Q: What is the target?

A: It is a DUF4388 domain-containing protein from a Chloroflexota bacterium, possibly just one domain of it. The site is a helix and a neighbouring strand, joined by a loop.

Q: The target sequence is: MPLQGNLQEMSLANLIQINCQEMRSAQLTLTRADQTGEIYFSDGQVVHATLGARRGEDAIYALLAWDDGTFVLDRDVPTPEKTIAAPWGALLLEGMKRVAESPAALTEEADMRPDALAQLRALNGVAGVVIAASDGIVLGADIPGSDGENEAAAAVFTGSSAEQLGQVLQLGTFGHGLVILKNKRLLILPQPDRYVGLVLGENASPTIVANAASDALK

The starting design, a 68-residue minibinder, is: SKKEKVKEIVERLRKFYKAPRVVTSIEDLLNMKKGEPIIIFELYDGKKPKKGKPKIIIIFNFKKKDNN

The predicted pose of the binder on its target:
């Protein structure tokens, strides 16, 4: 009987590690909603993968973003193609970096409305938006001329520092932070398990924008 | 200790933003009251406000808690 399970209990990264350590040919089939992915193992390596139109390493990186779904492992299934030459450790490292950097490939954030990025960007006085997970992964960004990675890092680091200071100094719940740099102002709002960074327009009132953004995120 | 934790957090902020120093004293931070904003900033030219402008101003606002 093939090995079966769900990705909530055993991550794809763990499945890749275990199957590559076994050194046997295998096919791992992953299913989430209407999507089906396939990963092939041979001689301790990941040698092929598909997810819809994606093939090779791109399919692996998209599948690594899945945090739910089911899997079935069938041993001794030969790969139909070899589209991946990278060692499995390199695939995992690159995949985790890409998941952290991709705004659209992240897990379902059921607690966040799907259009929150657009709503925040449309607020009066907001010239850019980044939404970052507490671990630094960019969940979404809309900042002219930027992929949002620097702004996300600042939002997470500065926001977490604020929460630590508030806890140590017993100052209450972190409401919002403002970082004034030479040529921009970054407004930082805490959310459950994430931070929102707003690049303020030249004459925007930080307090008015913070209140408007908090209302929009409700 | 509380003082040491505050110093560590402030030093991390200074390093992250590559600021030469923090002008807000640790003692002032330790004496902040609930709901007061925390202002952290660095002087561009080093010492306390004899010269230069801060390169970075960081302001944290905490929500006032009811006294329940």
């Amino acid at each position: 009987m093939p090995l079966q399970g769900n990705l909530q209990e055993m991550s794809l990264a763990n499945l890749i590690q275990i199957n590559c350590q076994e050194m046997r040919s295998a096919q791992l089939t992953l299913t989430r909603a209407d999507q089906t992915g396939e990963i092939y193992f041979s001689d301790g390596q990941v040698v092929h993968a598909t997810l819809g139109a994606r093939r090779g390493e791109d399919a692996i990186y998209a599948l690594l973003a899945w945090d739910d779904g089911t899997f079935v492992l069938d041993r001794d299934v030969p790969t139909p193609e070899k589209t991946i030459a990278a060692p499995w450790g390199a695939l995992l490292l690159e995949g985790m970096k890409r998941v952290a950097e991709s705004p659209a490939a992240l897990t379902e954030e059921a607690d966040m409305r799907p259009d929150a990025l657009a709503q925040l960007r449309a607020l009066n006085g907001v010239a850019g938006v980044v939404i970052a997970a507490s671990d630094g992964i960019v969940l979404g960004a809309d900042i002219p001329g930027s992929d949002g990675e620097n702004e996300a890092a600042a939002a997470v680091f500065t926001g977490s520092s604020a929460e630590q200071l508030g806890q140590v100094l017993q100052l209450g719940t972190f409401g919002h932070g403002l970082v004034i740099l030479k040529n921009k102002r970054l407004l930082i709002l805490p959310q459950p398990d994430r931070y929102v960074g707003l690049v303020l327009g030249e004459n925007a009132s930080p307090t008015i924008v913070a209140n408007a953004a908090s209302d929009a995120l409700k | 200790s509380k003082k040491e934790k505050v110093k560590e957090i402030v030093e991390r902020l200074r390093k992250f933003y590559k600021a030469p120093r923090v002008v807000t004293s640790i003692e002032d931070l330790l004496n902040m009251k609930k709901g007061e904003p925390i202002i952290i900033f660095e002087l561009y030219d080093g010492k306390k406000p004899k010269k230069g402008k801060p390169k970075i101003i960081i302001i944290f606002n905490f929500k006032k808690k009811d006294n329940n």

How do they meet?

A: The structures and binding changes discussed here are all computed predictions, not measurements. The binder's first helix lies along the target helix, from Ala153 to Leu169. Its second strand, from Ile57 to Lys63, makes backbone hydrogen bonds with the target stretch from Thr173 to Ile180. Residues numbered above 68 always belong to the target.

Q: Does F16S/F62M improve this binder's affinity for the target?

A: No, predicted affinity drops sharply. Originally, Phe16 covers Ala153, Ala154 and Phe157, while Phe62 nestles against Ala162, Gly166, Leu171, Thr173 and Phe174. The mutant has no reliable bound structure. Removing both rings probably costs too much nonpolar contact, though their shares cannot be separated.

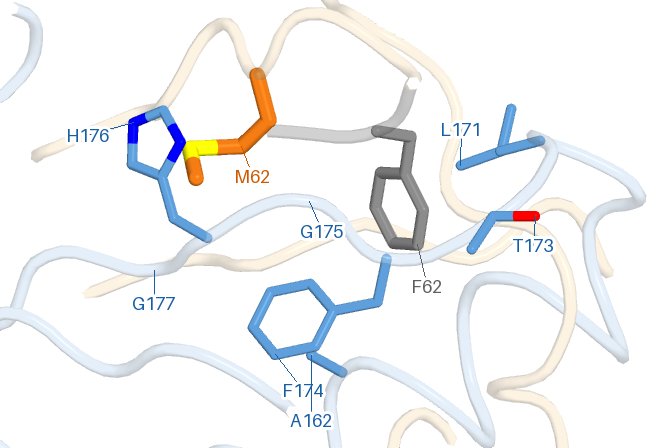
F62M is laid onto the earlier pose near Ala162, Leu171 and Phe174, with the old side chain gray, the new one orange and target residues blue. In every panel, a dashed line is a polar contact in that particular model; the text follows the consensus of the predictions, so the two can differ.

Q: Is F60T/N61L deleterious to binding?

A: Yes, it is predicted to be severely deleterious, and no convincing complex forms. In the starting design, Phe60 rests against Thr158, Ala162, Leu165 and Phe174, and Asn61 hydrogen-bonds to His176. Threonine is probably too small for that largely hydrophobic pocket, and leucine's side chain cannot hydrogen-bond.

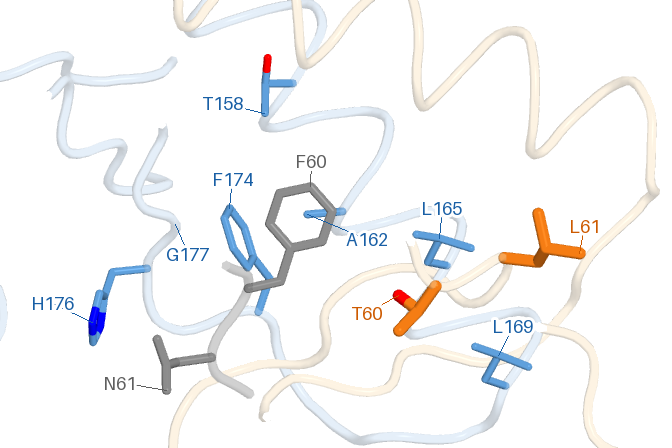
F60T/N61L is laid onto the earlier pose near Leu165, Phe174 and His176.

Q: Is this binder improved by L13V/F60A?

A: It appears not; modelled binding worsens greatly, leaving the placement uncertain. Leu13 normally touches Phe157, Thr158 and Ser161, next to the Phe60 pocket. Both replacements are smaller, so they plausibly leave a cavity around Thr158.

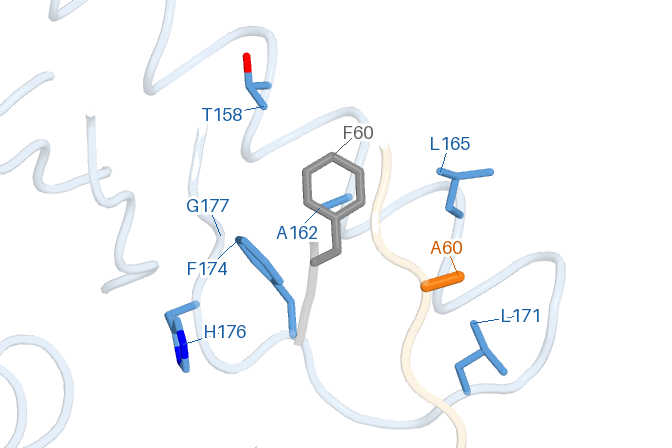
F60A is laid onto the earlier pose near Thr158, Ala162, Leu165 and Phe174.

Q: Does R12Q/F60W raise affinity?

A: No, predicted affinity drops. Gln12 touches Phe157 as arginine does, Trp60 keeps phenylalanine's partners, and Ile58 gains Thr158. These contacts do not explain the decline, though the larger ring may fit less comfortably.

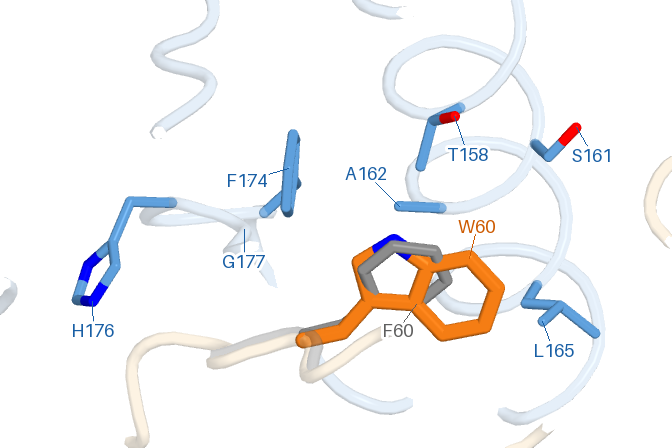
F60W is shown with Thr158, Ala162, Leu165 and Phe174.

Q: Is Y17N/I57S deleterious?

A: Yes, strongly so in the prediction, which finds no dependable binding arrangement. Tyr17 ordinarily hydrogen-bonds to Thr158 and leans on Val179 and Leu181, while Ile57 meets Ile180 through both backbone and side chain. Short polar replacements probably cannot cover these hydrophobic strand residues.

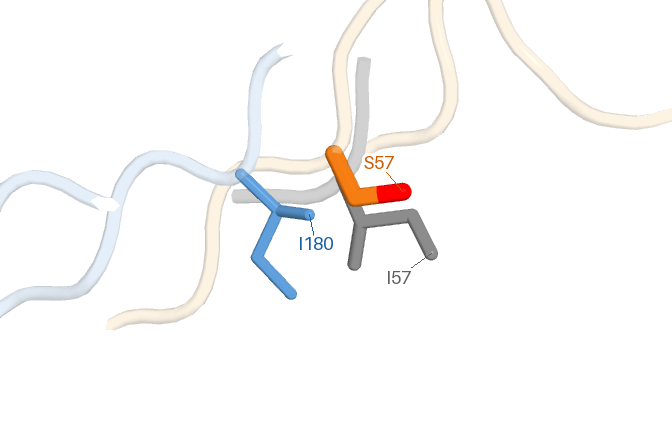
I57S is shown with Ile180.

Q: Is the binder improved by F16L/I58V?

A: It appears not; computed binding worsens. Val58 retains isoleucine's contact with Val179, but Leu16 reaches only Phe157, giving up Ala153 and Ala154. That suggests a broad ring suits the flat alanine surface, although the valine may also contribute.

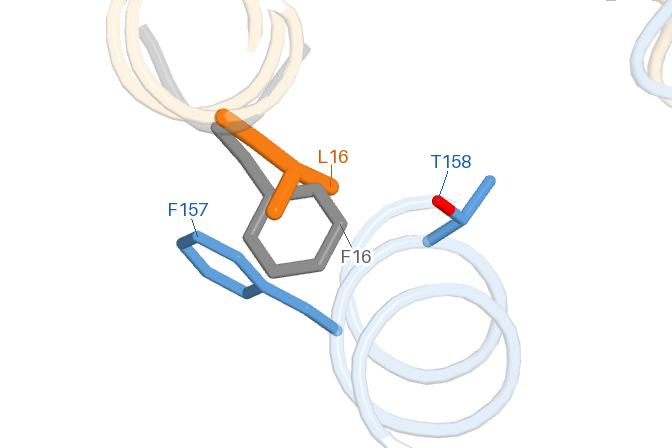
F16L is shown near Phe157 and Thr158, with the old binder laid onto the new pose.

Q: Does K55R/F60E improve affinity?

A: No, expected affinity falls steeply, with no credible docked structure. Lys55 only grazes Ile180, Leu181 and Lys182, and arginine keeps its charge. The likelier cause is Glu60, since burying a carboxylate beside Leu165 and Phe174 means stripping away its water without compensation.

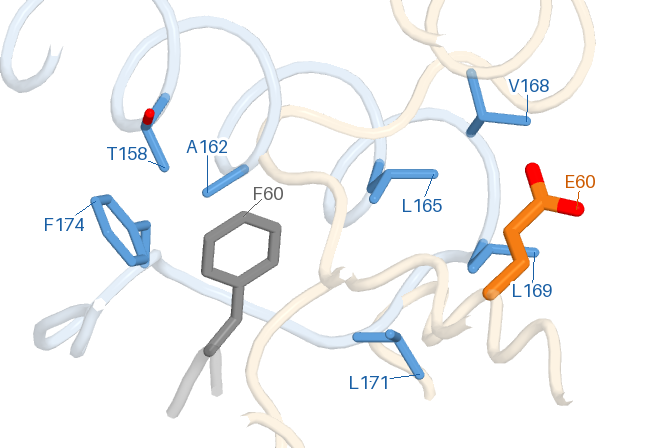
F60E is laid onto the earlier pose near Ala162, Leu165 and Phe174.

Q: Is M32W/F62H deleterious to binding?

A: Yes, it is predicted to be highly deleterious, and the mutant cannot be placed reliably. Met32 merely brushes Leu171, whereas Phe62 sits between the target's helix, loop and strand. Histidine's polar ring may suit that niche poorly, and the bulky tryptophan could add strain.

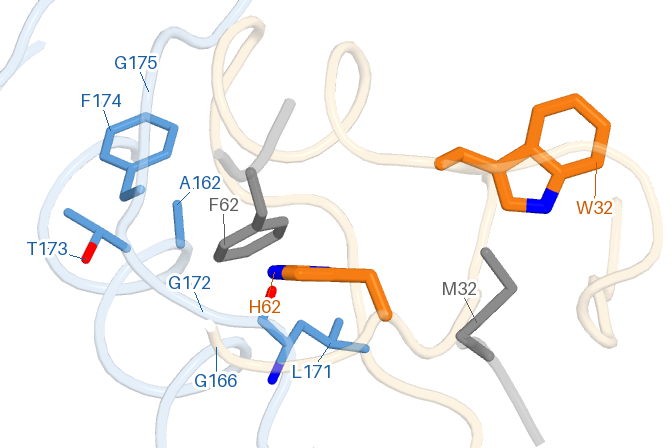
M32W/F62H is laid onto the earlier pose near Gly166, Leu171 and Phe174.

Q: Is the binder improved by K5E/M32N?

A: It appears so; predicted binding strengthens, and this mutant becomes the running best. Glu5 touches Val168 as lysine does, and Asn32 gives up methionine's faint contact with Leu171. Elsewhere, Pro37 gains Leu171 and Ile39 gains Leu165, while Lys2 loses Leu169, Tyr17 loses Leu181 and Lys63 loses Gly175. Neither substitution adds a contact itself, so the benefit may be indirect.

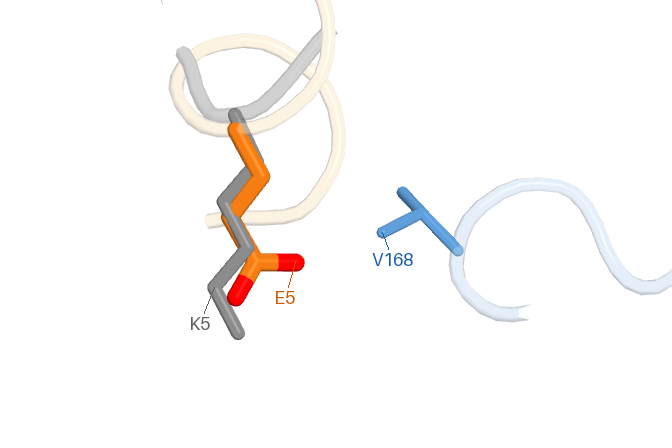
K5E is shown with Val168.

Q: Does adding K2R/F62E to that design improve affinity?

A: No, modelled affinity drops. Arg2 keeps lysine's contact with Val168 and adds a hydrogen bond to its backbone, but Glu62 holds none of phenylalanine's partners. The binder shifts, with Lys55 now pairing with Ile180, Pro37 leaving Leu171 and Ile56 leaving Leu181. A peripheral hydrogen bond apparently cannot repay the loss of the ring.

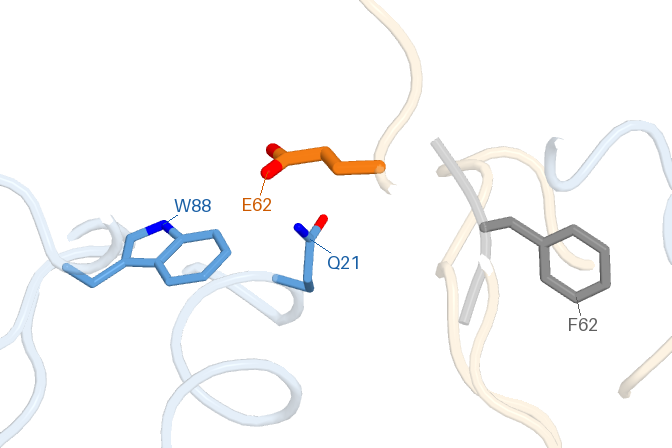
F62E is shown with the target's Gln21 and Trp88, the old binder laid onto the new pose.

Q: Is G35Q/P37V deleterious?

A: No; it is predicted to be advantageous, and it joins K5E/M32N in the running best. Gly35 has no lasting target contact, whereas Gln35 hydrogen-bonds to the backbone of Leu171. Val37 only skims Leu165, Leu169 and Leu171, where proline sits firmly on Leu171. Tyr17 regains Leu181 and Lys63 regains Gly175, though Ile39 and Phe41 lose their target contacts. Glutamine's reach to the target loop may help, but the substitutions are not tested apart.

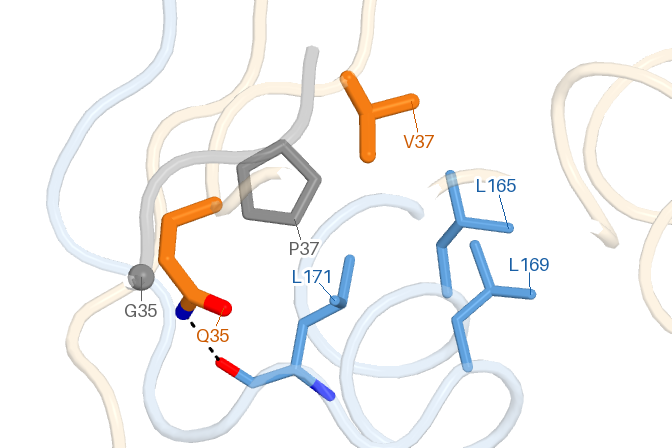
G35Q/P37V is shown near Leu165, Leu169 and Leu171, with the old binder laid onto the new pose.

Q: Is the running best improved by F16Y/N61T?

A: It appears not; predicted binding hardly changes, so neither substitution is kept. Tyr16 stays on Ala154 and Phe157, trading Ala153 for a hydrogen bond to the Ala154 backbone. Thr61 loses asparagine's extra hydrogen bond to His176 but preserves the backbone bonds to Gly175 and His176. Arg12 leaves Phe157. Keeping the ring and the strand pairing seems sufficient, though a gain and a loss could be cancelling.

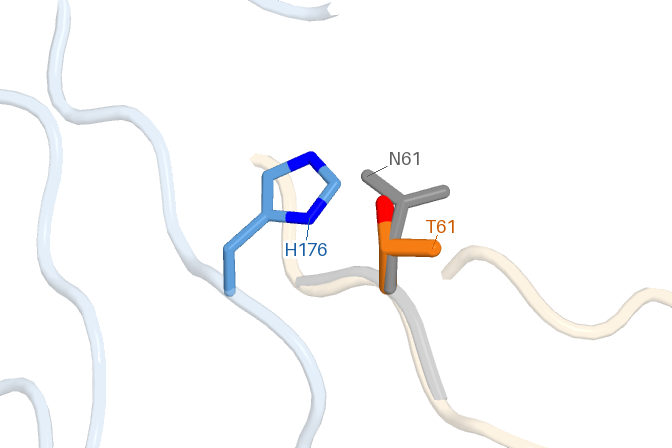
N61T is shown with His176.

Q: Does E4S/Y17K improve affinity?

A: No, computed affinity drops sharply, and no well-defined complex emerges. Glu4 has no stable target contact, which points toward Tyr17. A flexible, charged lysine is probably a poor substitute for a ring that covers Val179 and Leu181 while offering its hydroxyl to Thr158.

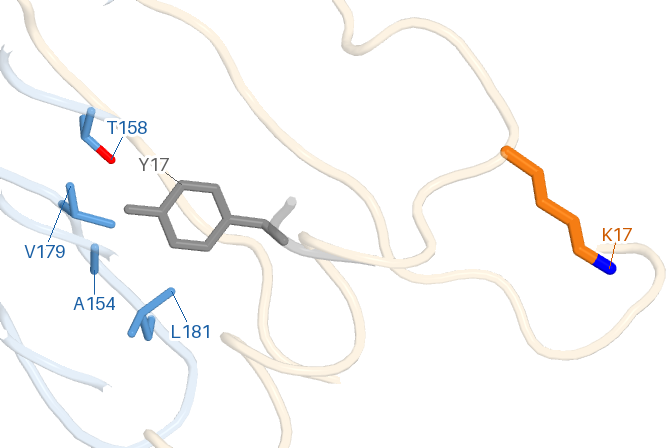
Y17K is laid onto the earlier pose near Thr158, Val179 and Leu181.

Q: Is R12Y/L30E deleterious to binding?

A: Yes, severely, according to the prediction. In the running best, Arg12 lies on Phe157 and hydrogen-bonds to Gln164; Tyr12 merely touches Gln164. Glu30 loses leucine's light contact with Leu169. Contacts along the first helix also rearrange, with Lys2 leaving Val168, Val6 leaving Leu165 and Ile9 moving from Ser161 to Val168. Either substitution could be unsettling that helix.

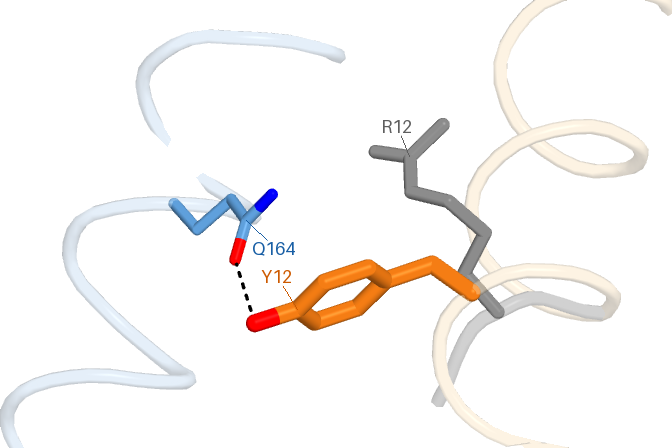
R12Y is shown with Gln164, the old binder laid onto the new pose.

Q: Is the binder improved by F60L/K63T?

A: It appears not; modelled binding stays about level, and the running best stands. Leu60 holds Ala162 and Phe174 but lets go of Thr158 and Leu165. Thr63 loses Gly175 yet keeps the backbone bond to Thr173. The pocket seems to accept a sizeable hydrophobic side chain even without a ring.

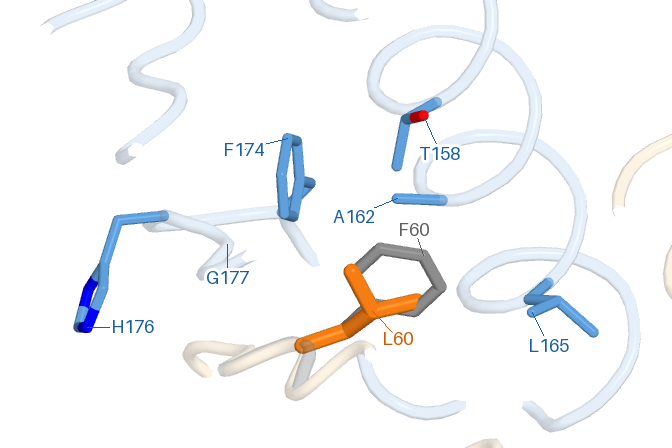
F60L is shown with Thr158, Ala162, Leu165 and Phe174.

Q: Does I9V/L13I raise affinity?

A: No, predicted affinity is steady, so the pair is not carried forward. Val9 preserves isoleucine's contacts with Ser161, Gln164 and Leu165. Ile13 keeps Ser161 but loses Phe157 and Thr158, and Arg12 also leaves Phe157. This helix face apparently tolerates modest changes among branched hydrophobic residues.

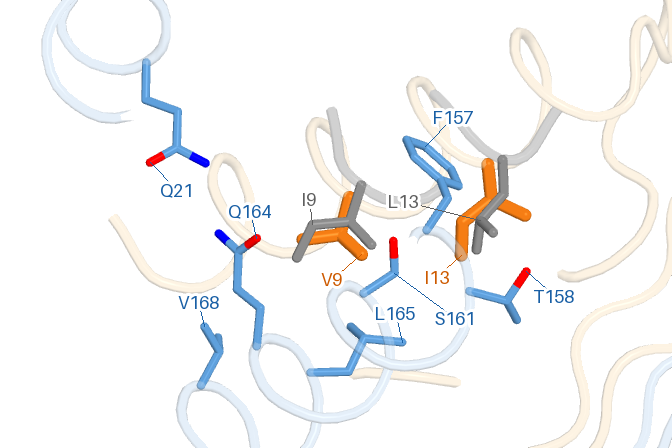
I9V/L13I is shown with Phe157, Thr158, Ser161, Gln164 and Leu165.

Q: Is L13M/F62H deleterious?

A: Yes, it is expected to be very deleterious. Met13 retains Phe157 and Ser161, losing Thr158, while His62 keeps no steady hold on the target. Arg12 leaves Phe157, and the side chains of Ile57 and Ile59 come off Ile180 and Leu178. Since the mutant with Ile13 loses more contacts at that position without harm, histidine is the likelier cause.

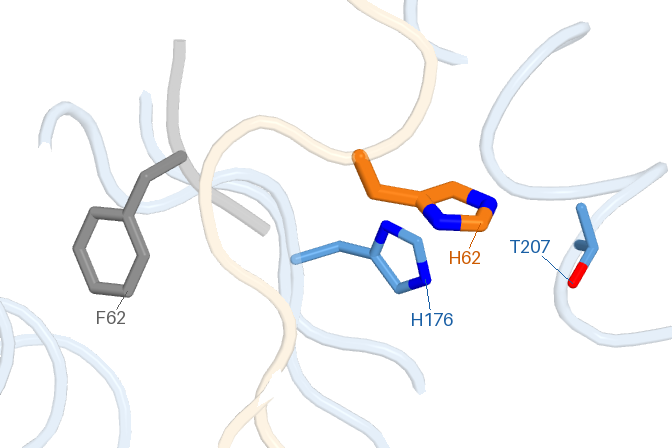
F62H is shown with His176 and Thr207, the old binder laid onto the new pose.

Q: Which design is best overall?

A: It is the one carrying K5E/M32N/G35Q/P37V, which has a confidently modelled interface and is predicted to bind far better than the start. Its sequence is: SKKEEVKEIVERLRKFYKAPRVVTSIEDLLNNKKQEVIIIFELYDGKKPKKGKPKIIIIFNFKKKDNN

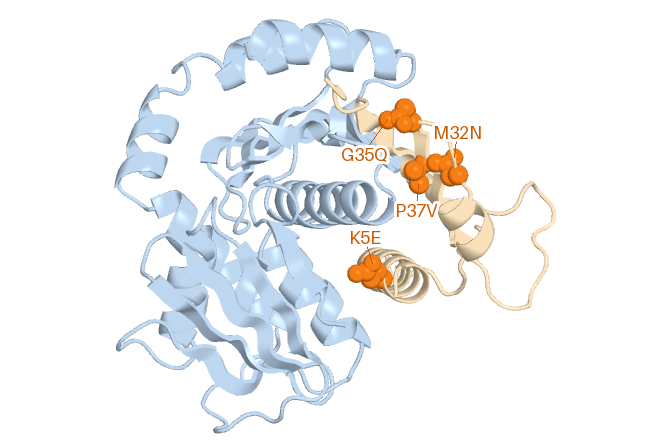
The final complex shows the target in pale blue and the binder in pale orange, with side chains that differ from the start as orange spheres.

Q: What does this target want from a binder?

A: The predictions favor a binder strand that pairs with the target's through residues 57, 59, 61 and 63, with isoleucines covering Leu178, Val179, Ile180 and Leu181. Between the target's helix and strand, they favor phenylalanine at binder position 62 and phenylalanine or leucine at 60. Threonine is tolerated at 61 and 63, where the backbone bonds seem to matter most.

On the binder's helix, they favor branched hydrophobic residues at 9 and 13, arginine at 12 reaching Gln164, an aromatic ring at 16 over Ala154 and Phe157, and tyrosine at 17 bonding to Thr158. The predicted gains come at the rim, from Glu5 with Asn32 and from Gln35 with Val37.

Because substitutions come in pairs, individual blame is inferred. Still, the predictions argue against small, charged or oversized residues at 60, methionine, histidine or glutamate at 62, and giving up the rings at 16 and 17.